Mutating an antibody Fv against an SCP2 domain-containing protein

The target, an SCP2 domain-containing protein from Candidatus Thermoplasmatota, or possibly one domain of it: MQYVREKLEEARRILAERPELAERLRKRPRKALIRVGEEELLLDTATLEELDSGEPDIVLETDEETFWSIVRGELDAGVAYLSGRVRVKASLADKVYFGKVLKTILEEKA

The starting antibody Fv, numbered sequentially along each chain: VH: EVQLVESGGGLVQPGGSLRLSCAASGFTLSDYDMTWVRQAPGKGLEWVSVILDMGYTYYADSVKGRFTISRHNSKNTLFLQMNSLRAEDTAVYYCARVGFYYEFEVWGQGTTVTVSS VL: DIQMTQSPSSLSASVGDRVTITCRASQSNTKNLNWYQQKPGKAPKLLIFAASTLQTGAPSRFSGSGSGTDFTLTISSLQPEDFATYYCQQLNYDRRYTFGQGTKLEIK

Predicted complex (target, then binder):
């Protein structure tokens, strides 16, 4: 999970430069469980800070290869979801809302 | 209690059309990917189609262009519109709810479609 | 096309036997493999999901294992009610689902 934490730090820096995106996250706080391979991390979506415990509202699951393909810009996150390489347990409204924010963050990185 | 009930099967001539329904109870159908699976007499299971919770649709090659999966959220009902029916479409048709691990976790009892002259 | 191949296609065994059924995917692009039991005239029933997780209400004599392209379903001590056909299933990367051809288990 060290690389996931590094990517969260990058995302927090992007949000500091993009207050409209940061405001979108603050308006809809969720607990997201992020699983990559055998490891997991619980995240506060409003701050992008790691949480010690809590019941997740969102579960996102993928393997290491898919994770790296997405963060390297080799695989679109929406395509990964539509092809089943990323599993998401969340309400439909949450999928749409957070999918838009994630797409914007990943595009800034590129 | 979670249930799925298929209906709309019957006898139809080749080239005809039929619409299958799958009524869901005990859960909100649009929160899940929903699928149709068929089984020809004496044969194995064959996946037919899926509609994602987000509304995207996918089809087996054998039915693409002839079958349309859809849902009516206020009726909590899944549909399969079958056009240009062929003898090889004769089967029991099941609807199922797709779980997080892409397992078919809840199945209906099935409805029988017979395509014959 | 991605294929799921089950072995054997049919099997006869005695009550109390240990039975193993295998499922091989033509590609290692699946996230999970699921197992179903189908008795004659009935809808299929989920038995194992995510390769090894027993569905609530399934008998503990059933277990699943494997990863990548090779998966197994094991019945530790065959019972008369286990006469059925067993199917494996997975999602492919193009959102197309596939089933194995089935394994018919007959009781001697």
């Amino acid at each position: 999970m060290q690389y996931v934490r590094e990517k969260l730090e990058e995302a927090r820096r992007i949000l500091a430069e993009r207050p409209e995106l940061a405001e979108r996250l603050r308006k809809r706080p969720r607990k997201a469980l992020i699983r990559v391979g055998e490891e997991e991390l619980l995240l506060d979506t409003a701050t992008l800070e790691e949480l010690d415990s809590g019941e997740p509202d969102i579960v996102l699951e993928t393997d290491e290869e898919t994770f790296w393909s997405i963060v390297r810009g080799e695989l679109d996150a929406g395509v990964a979801y539509l092809s089943g390489r990323v599993r998401v347990k969340a309400s439909l409204a949450d999928k749409v809302y957070f999918g838009k924010v994630l797409k914007t963050i990943l595009e800034e990185k590129a | 209690e979670v249930q799925l009930v298929e209906s709309g099967g019957g006898l139809v001539q080749p080239g005809g059309s039929l619409r299958l329904s799958c009524a869901a109870s005990g859960f909100t159908l649009s929160d899940y990917d929903m699928t149709w699976v068929r089984q020809a007499p004496g044969k194995g299971l064959e996946w037919v189609s899926v509609i994602l919770d987000m509304g995207y649709t996918y089809y087996a090659d054998s039915v693409k262009g002839r079958f349309t999966i859809s849902r009516h959220n206020s009726k909590n009902t899944l549909f399969l519109q079958m056009n240009s029916l062929r003898a090889e479409d004769t089967a029991v048709y099941y609807c199922a709810r797709v779980g997080f691990y892409y397992e078919f976790e809840v199945w209906g009892q099935g409805t029988t479609v017979t395509v014959s002259s | 096309d991605i294929q799921m191949t089950q072995s054997p296609s049919s099997l006869s065994a005695s009550v109390g036997d240990r039975v193993t059924i295998t499922c091989r995917a033509s590609q290692s692009n699946t996230k999970n493999l699921n197992w179903y039991q189908q008795k004659p005239g009935k809808a299929p029933k989920l038995l194992i999901f995510a390769a090894s997780t027993l569905q609530t209400g399934a008998p503990s004599r059933f277990s699943g294992s494997g990863s990548g392209t090779d998966f197994t379903l094991t019945i530790s001590s065959l019972q008369p009610e286990d006469f059925a056909t067993y199917y494996c299933q997975q999602l492919n990367y193009d959102r197309r689902y596939t089933f194995g051809q089935g394994t018919k288990l007959e009781i001697k």

The site on the target had a helical side, with Tyr81, Leu82, Ser83, Leu92 and Lys95, and a strand side, with Glu61, Arg87, Val88 and Lys89. Heavy-chain CDR-H2 met the helices, CDR-H3 lay against the strands, and light-chain CDR-L3 held the stretch where a helix ran into the Gly84–Arg85 loop. All structures and binding changes here came from a prediction model, and none was measured experimentally.

1. The first variant put leucine in place of heavy-chain Met54, which touched target Tyr81 and Leu92, and phenylalanine in place of light-chain Arg95, which hydrogen-bonded to the backbone of target Tyr81 and Leu82. It ranked worse than the starting sequence. No reliable pose emerged, though phenylalanine's inability to make arginine's hydrogen bonds may have mattered.

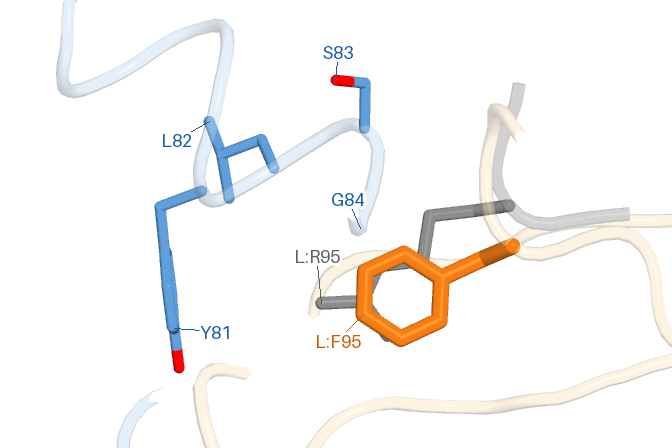
Phenylalanine (new, orange) in place of light-chain Arg95 (old, gray), beside target Tyr81 to Gly84 (blue). Here and below, any dashes link polar atoms that lie close in one sampled model; a bond that most other predictions lack is treated as absent in the text.

2. Next came tryptophan in place of light-chain Thr30, a CDR-L1 residue without stable contacts, and proline in place of light-chain Asp94, which grazed target Ser83. Predicted binding was greatly improved, and this became the parent sequence. Trp30 lay across target Gly37, Glu61, Thr62, Asp63 and Arg87, with a backbone hydrogen bond to Arg87, while Pro94 rested against Ser83. Heavy-chain Tyr101 and light-chain Asn32 also engaged Arg87. Added buried surface and a stiffer CDR-L3 could each have contributed.

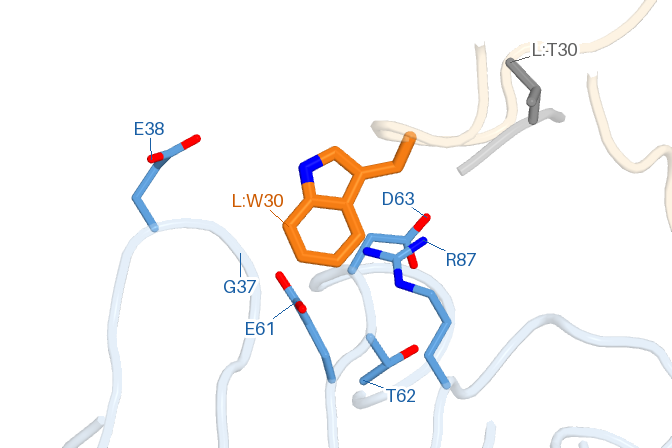
Tryptophan in place of light-chain Thr30 near target Glu61, Asp63 and Arg87, with the old binder overlaid on the new pose.

3. This variant had valine in place of heavy-chain Leu52, alanine in place of heavy-chain Tyr101 and isoleucine in place of light-chain Pro94. On the target, Leu52 had brushed Leu82, Tyr101 had hydrogen-bonded to Glu61 and leaned on Arg87, and Pro94 had touched Ser83. The combination was computed to be highly unfavorable. Its pose was uncertain, but removing the tyrosine ring from the strands was a plausible cost.

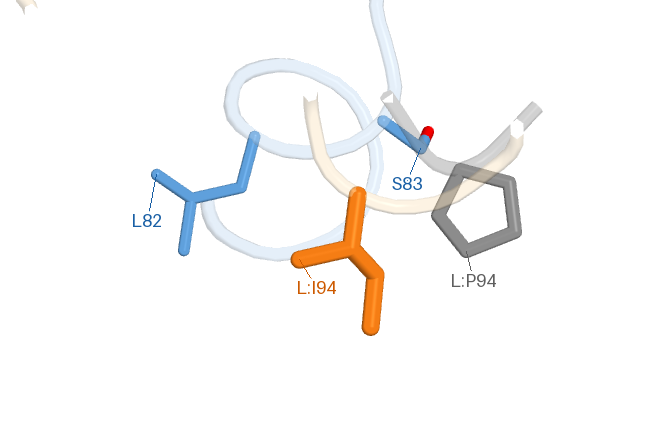
Isoleucine in place of light-chain Pro94, beside target Leu82 and Ser83.

4. Leucine in place of heavy-chain Met54, then touching target Tyr81, Leu92 and Lys95, was paired with serine in place of light-chain Trp30, which covered the patch around target Thr62. The modelled interface deteriorated sharply. Leu54 kept Tyr81 and Leu92, whereas Ser30 made no lasting contact. Losing the broad indole surface with nothing to compensate was a possible cause.

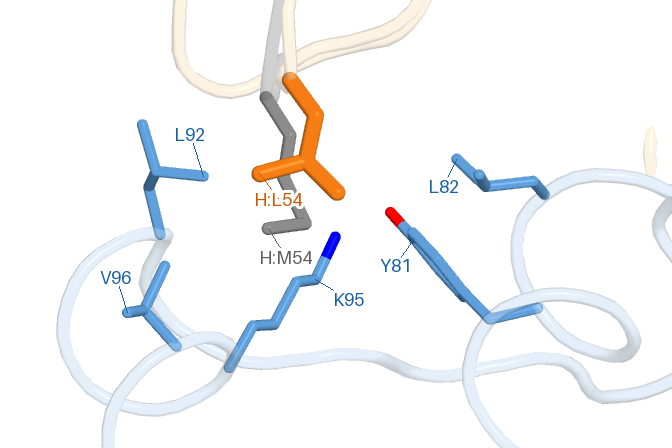
Leucine in place of heavy-chain Met54, among target Tyr81, Leu92 and Lys95.

5. Two tyrosines changed, with leucine in place of heavy-chain Tyr56, which touched target Leu82, and tryptophan in place of light-chain Tyr93, which touched target Gly84 and Arg85. Predicted binding was reduced. Leu56 lost contact, Trp93 sat against target Val79, Leu82 and Ser83, and hydrogen bonds to the target backbone were rearranged. Either the lost packing or the bulkier ring might have been responsible.

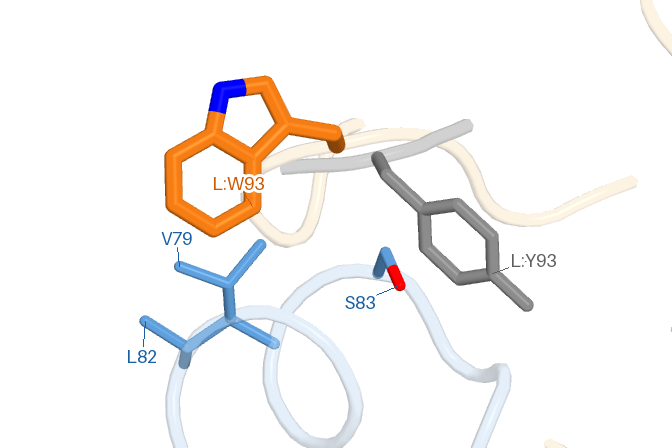
Tryptophan in place of light-chain Tyr93 near target Val79, Leu82 and Ser83, old binder overlaid.

6. Threonine went in place of heavy-chain Asp53, which hydrogen-bonded to target Tyr81 and formed a salt bridge with Lys95, and glutamine in place of light-chain Trp30 on the strand side. Predicted binding was essentially unchanged, and the parent sequence stayed. In a shifted pose, Thr53 hydrogen-bonded to Lys95 and Gln30 touched target Arg85. New contacts from heavy-chain Asp31 to target Ser91 and Leu92 may have offset the losses.

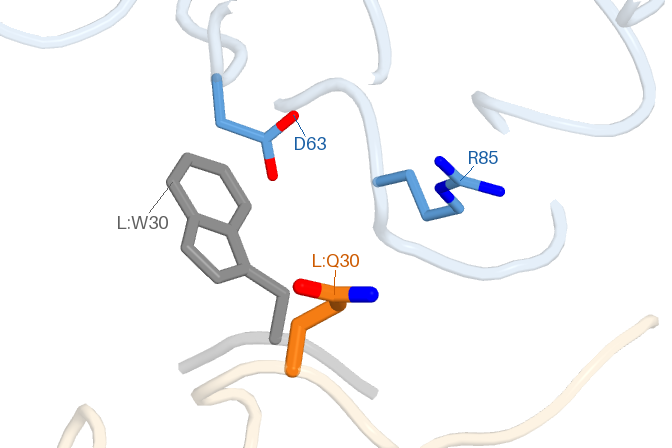
Glutamine in place of light-chain Trp30 near target Asp63 and Arg85, old binder overlaid.

7. This variant combined isoleucine in place of heavy-chain Asp53, leucine in place of heavy-chain Phe100 and lysine in place of light-chain Arg95. The old residues had held, respectively, target Tyr81 and Lys95, the strands at Glu61 and Arg87 to Lys89, and the backbone from Tyr81 to Ser83. It ranked far worse. The model could not place it reliably, perhaps because separate anchors were disturbed at once.

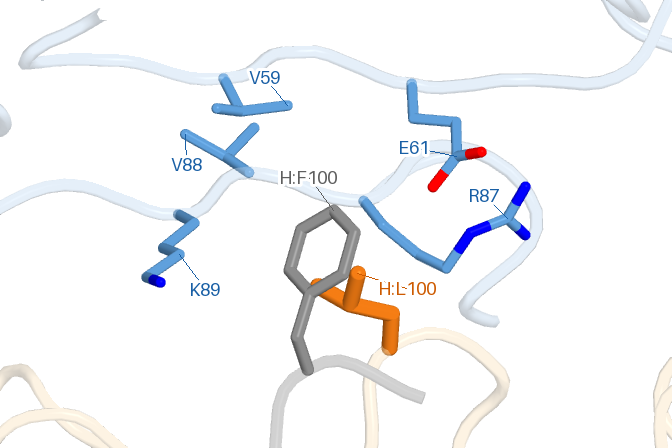
Leucine in place of heavy-chain Phe100, beside target Val59, Glu61 and Arg87 to Lys89.

8. Within light-chain CDR-L3 came glycine in place of Pro94, which touched target Ser83, and tyrosine in place of Arg95, which gripped the backbone of that same helix. The pair was expected to hurt. Gly94 and Tyr95 hydrogen-bonded to the target backbone at Ser83 and Tyr81, respectively, but the pose moved and heavy-chain Phe100 lost strand contacts. A looser loop carrying a bulky ring may have seated the antibody differently.

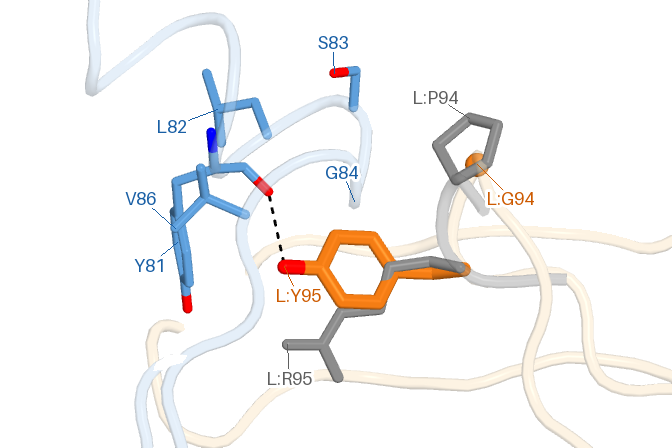
Glycine and tyrosine in place of light-chain Pro94 and Arg95 near target Tyr81 to Gly84, old binder overlaid.

9. Histidine in place of light-chain Asn32, which hydrogen-bonded to target Arg87, accompanied lysine in place of light-chain Arg95, the partner of the target's Tyr81 and Leu82 backbone. Predicted binding was greatly reduced, with no trustworthy pose. Lysine preserved the charge, so arginine's branched hydrogen-bonding group may have mattered, or histidine may have fitted poorly.

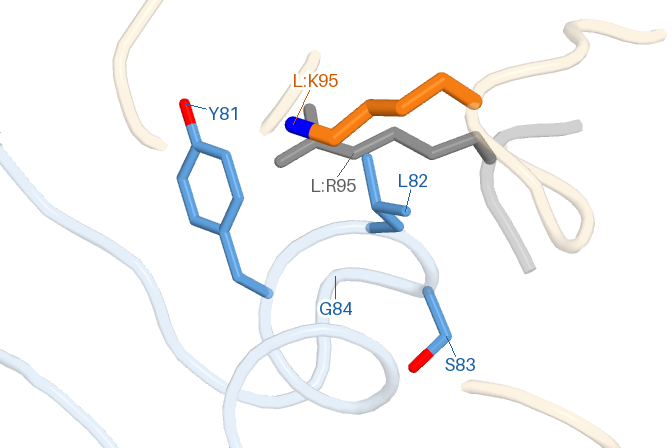
Lysine in place of light-chain Arg95, beside target Tyr81 to Gly84.

10. The light chain received serine in place of Trp30, asparagine in place of Lys31 and aspartate in place of Tyr93. On the target, Trp30 had covered the Thr62 patch, Lys31 had skimmed Glu61 and Arg87, and Tyr93 had touched Gly84 and Arg85. The variant ranked far worse. Ser30 hydrogen-bonded to target Asp63 and Arg87, Asn31 had no stable partner, and Asp93 touched target Ser83. Small polar groups probably could not replace the packing of both aromatic side chains.

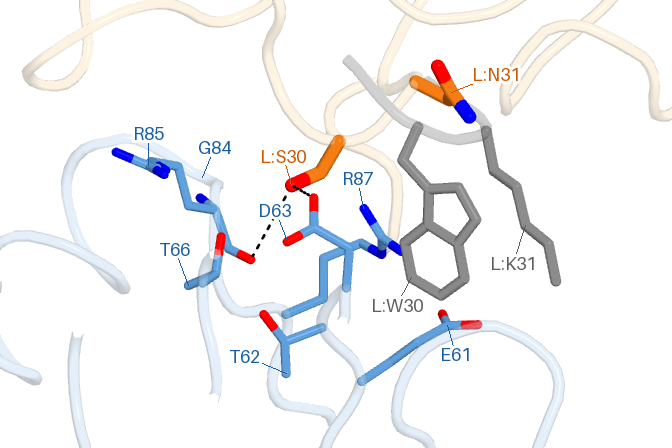
Serine and asparagine in place of light-chain Trp30 and Lys31, near target Glu61, Asp63 and Arg87.

11. Phenylalanine in place of heavy-chain Tyr58, which hydrogen-bonded to the target's Leu82 backbone, came with serine in place of light-chain Trp30 over the strands. The modelled interface was about as good as before, and the parent sequence was retained. Phe58 rested against Leu82, while Ser30 found no steady partner. Phenylalanine may have compensated, or tryptophan mattered less than its footprint suggested; the contacts did not settle this.

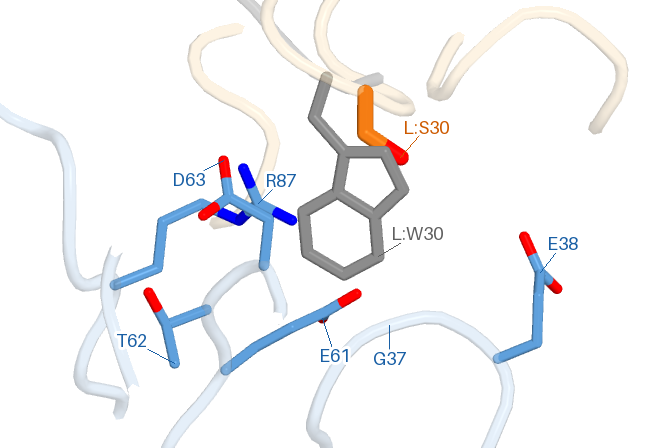
Serine in place of light-chain Trp30, near target Gly37, Glu61, Asp63 and Arg87.

12. Glutamine went in place of both heavy-chain Tyr101 and light-chain Trp30, each of which contacted target Glu61 and Arg87. This was computed to be strongly unfavorable. Gln101 kept the hydrogen bond to Glu61 and Gln30 made one to target Asp63, but neither lay against Arg87. Since Gln30 had been tolerated in variant 6, suspicion fell on losing the tyrosine ring, alone or together with the tryptophan.

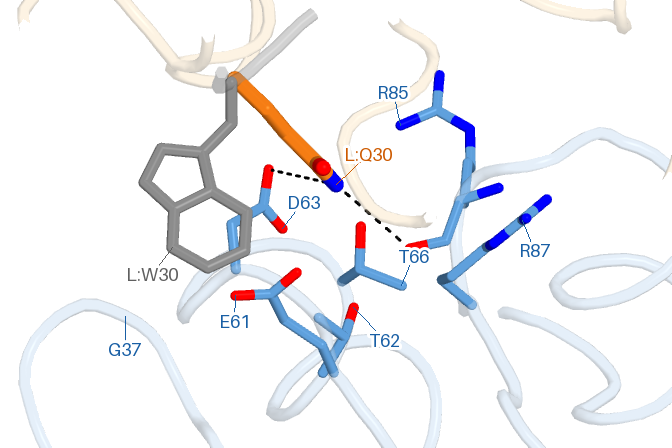
Glutamine in place of light-chain Trp30, near target Glu61, Asp63 and Arg87.

13. Leucine in place of heavy-chain Met54, against target Tyr81, Leu92 and Lys95, was now joined by asparagine in place of light-chain Lys31, which only grazed target Glu61 and Arg87. Predicted binding was improved, and both mutations entered the parent sequence. Leu54 kept methionine's partners, Asn31 made no lasting contact, and heavy-chain Tyr102 moved its hydrogen bond from the target's Gly84 backbone to Val86. The contacts gave no clear explanation, though removing a positive charge near Arg87 might have helped. Both mutations had appeared in poorer variants, so their companions evidently mattered.

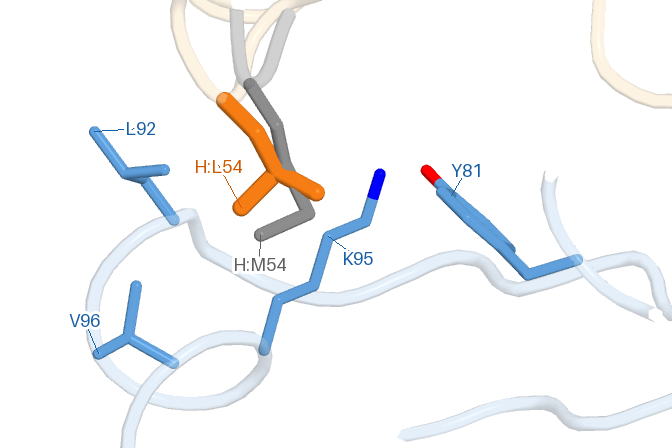
Leucine in place of heavy-chain Met54, among target Tyr81, Leu92, Lys95 and Val96.

14. Heavy-chain CDR-H2 took glutamine in place of Asp53, isoleucine in place of Thr57 and phenylalanine in place of Tyr58. Asp53 had formed the salt bridge to target Lys95, Thr57 had lacked stable contacts, and Tyr58 by then simply rested on target Leu82. The variant ranked better and became the parent sequence. Gln53 hydrogen-bonded to target Lys95 and the Ala90 backbone and touched Leu92; Ile57 remained unengaged, and Phe58 kept Leu82. Glutamine's longer reach may have repaid the lost salt bridge, although no mutation was tested alone.

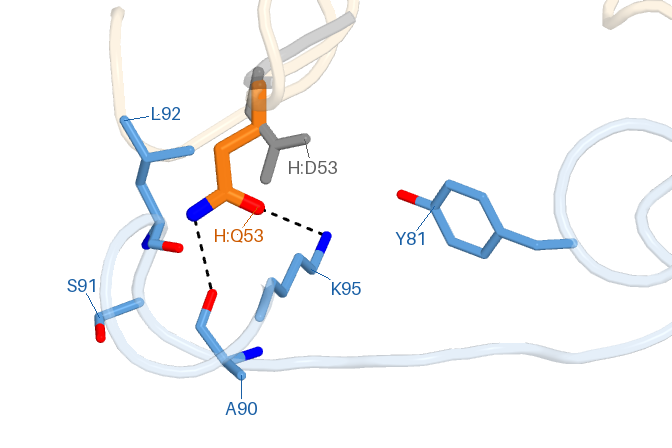
Glutamine in place of heavy-chain Asp53, beside target Ala90, Leu92 and Lys95.

15. The light chain then carried tyrosine in place of Trp30, asparagine in place of Leu91 and phenylalanine in place of Arg95. On the target, these had contacted the Thr62 patch, Ser83, and Tyr81 and Leu82, respectively. The modelled interface deteriorated greatly. Tyr30 touched only target Asp63, Asn91 disengaged, and Phe95 met Leu82 without hydrogen bonds. Thinner packing and a lost backbone grip probably both contributed.

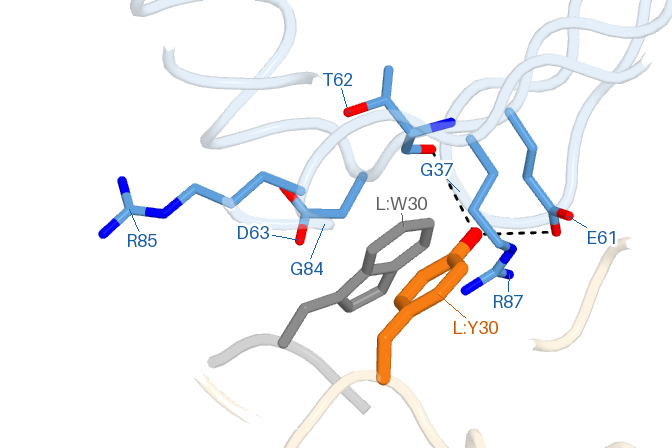
Tyrosine in place of light-chain Trp30, near target Glu61, Asp63, Arg85 and Arg87.

16. Tyrosine in place of heavy-chain Leu54, which touched target Tyr81, Leu92 and Lys95, was paired with leucine in place of light-chain Asn29, which hydrogen-bonded to the target's Ser83 backbone. Predicted binding was reduced. Tyr54 traded Tyr81 for target Val96, and Leu29 merely brushed target Arg85. An oversized ring or the missing hydrogen bond could have explained the decline.

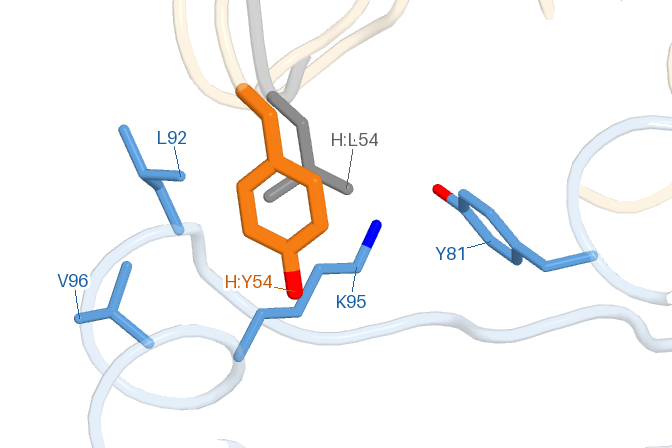
Tyrosine in place of heavy-chain Leu54, among target Tyr81, Leu92, Lys95 and Val96.

The best design was variant 14, which ranked far better than the start and had a confidently predicted interface. It carried light-chain Trp30, Asn31 and Pro94, and heavy-chain Gln53, Leu54, Ile57 and Phe58.

Its sequence: VH: EVQLVESGGGLVQPGGSLRLSCAASGFTLSDYDMTWVRQAPGKGLEWVSVILQLGYIFYADSVKGRFTISRHNSKNTLFLQMNSLRAEDTAVYYCARVGFYYEFEVWGQGTTVTVSS VL: DIQMTQSPSSLSASVGDRVTITCRASQSNWNNLNWYQQKPGKAPKLLIFAASTLQTGAPSRFSGSGSGTDFTLTISSLQPEDFATYYCQQLNYPRRYTFGQGTKLEIK

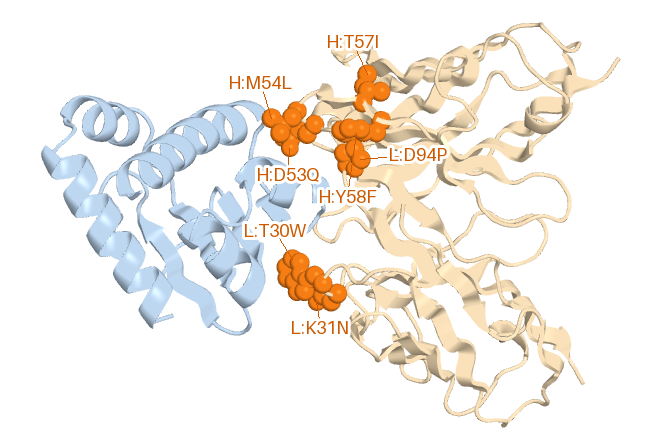
The final complex, with the target pale blue, the binder pale orange and side chains that differ from the start as orange spheres.

Over the target's strands, the predictions favored aromatic side chains: heavy-chain Phe100, Tyr101 and Tyr102 and light-chain Trp30 surrounded target Arg87, while light-chain Asn31 and Asn32 hydrogen-bonded to it. Along target Tyr81 to Ser83, they favored light-chain Arg95 and Asn29 for hydrogen bonds to the backbone, proline at light-chain 94, and packing from light-chain Leu91 and Tyr93 and heavy-chain Phe58. Near target Leu92 and Lys95, they preferred a long polar side chain at heavy-chain 53 and a medium-sized hydrophobic one at 54.

The clearest things to avoid were replacing light-chain Arg95, even with lysine, and stripping aromatic rings from CDR-H3. Every such variant ranked worse, as did those replacing light-chain Tyr93 or Pro94, whereas losing light-chain Trp30 was sometimes tolerated. Because mutations always came in groups, each of these preferences remained an inference.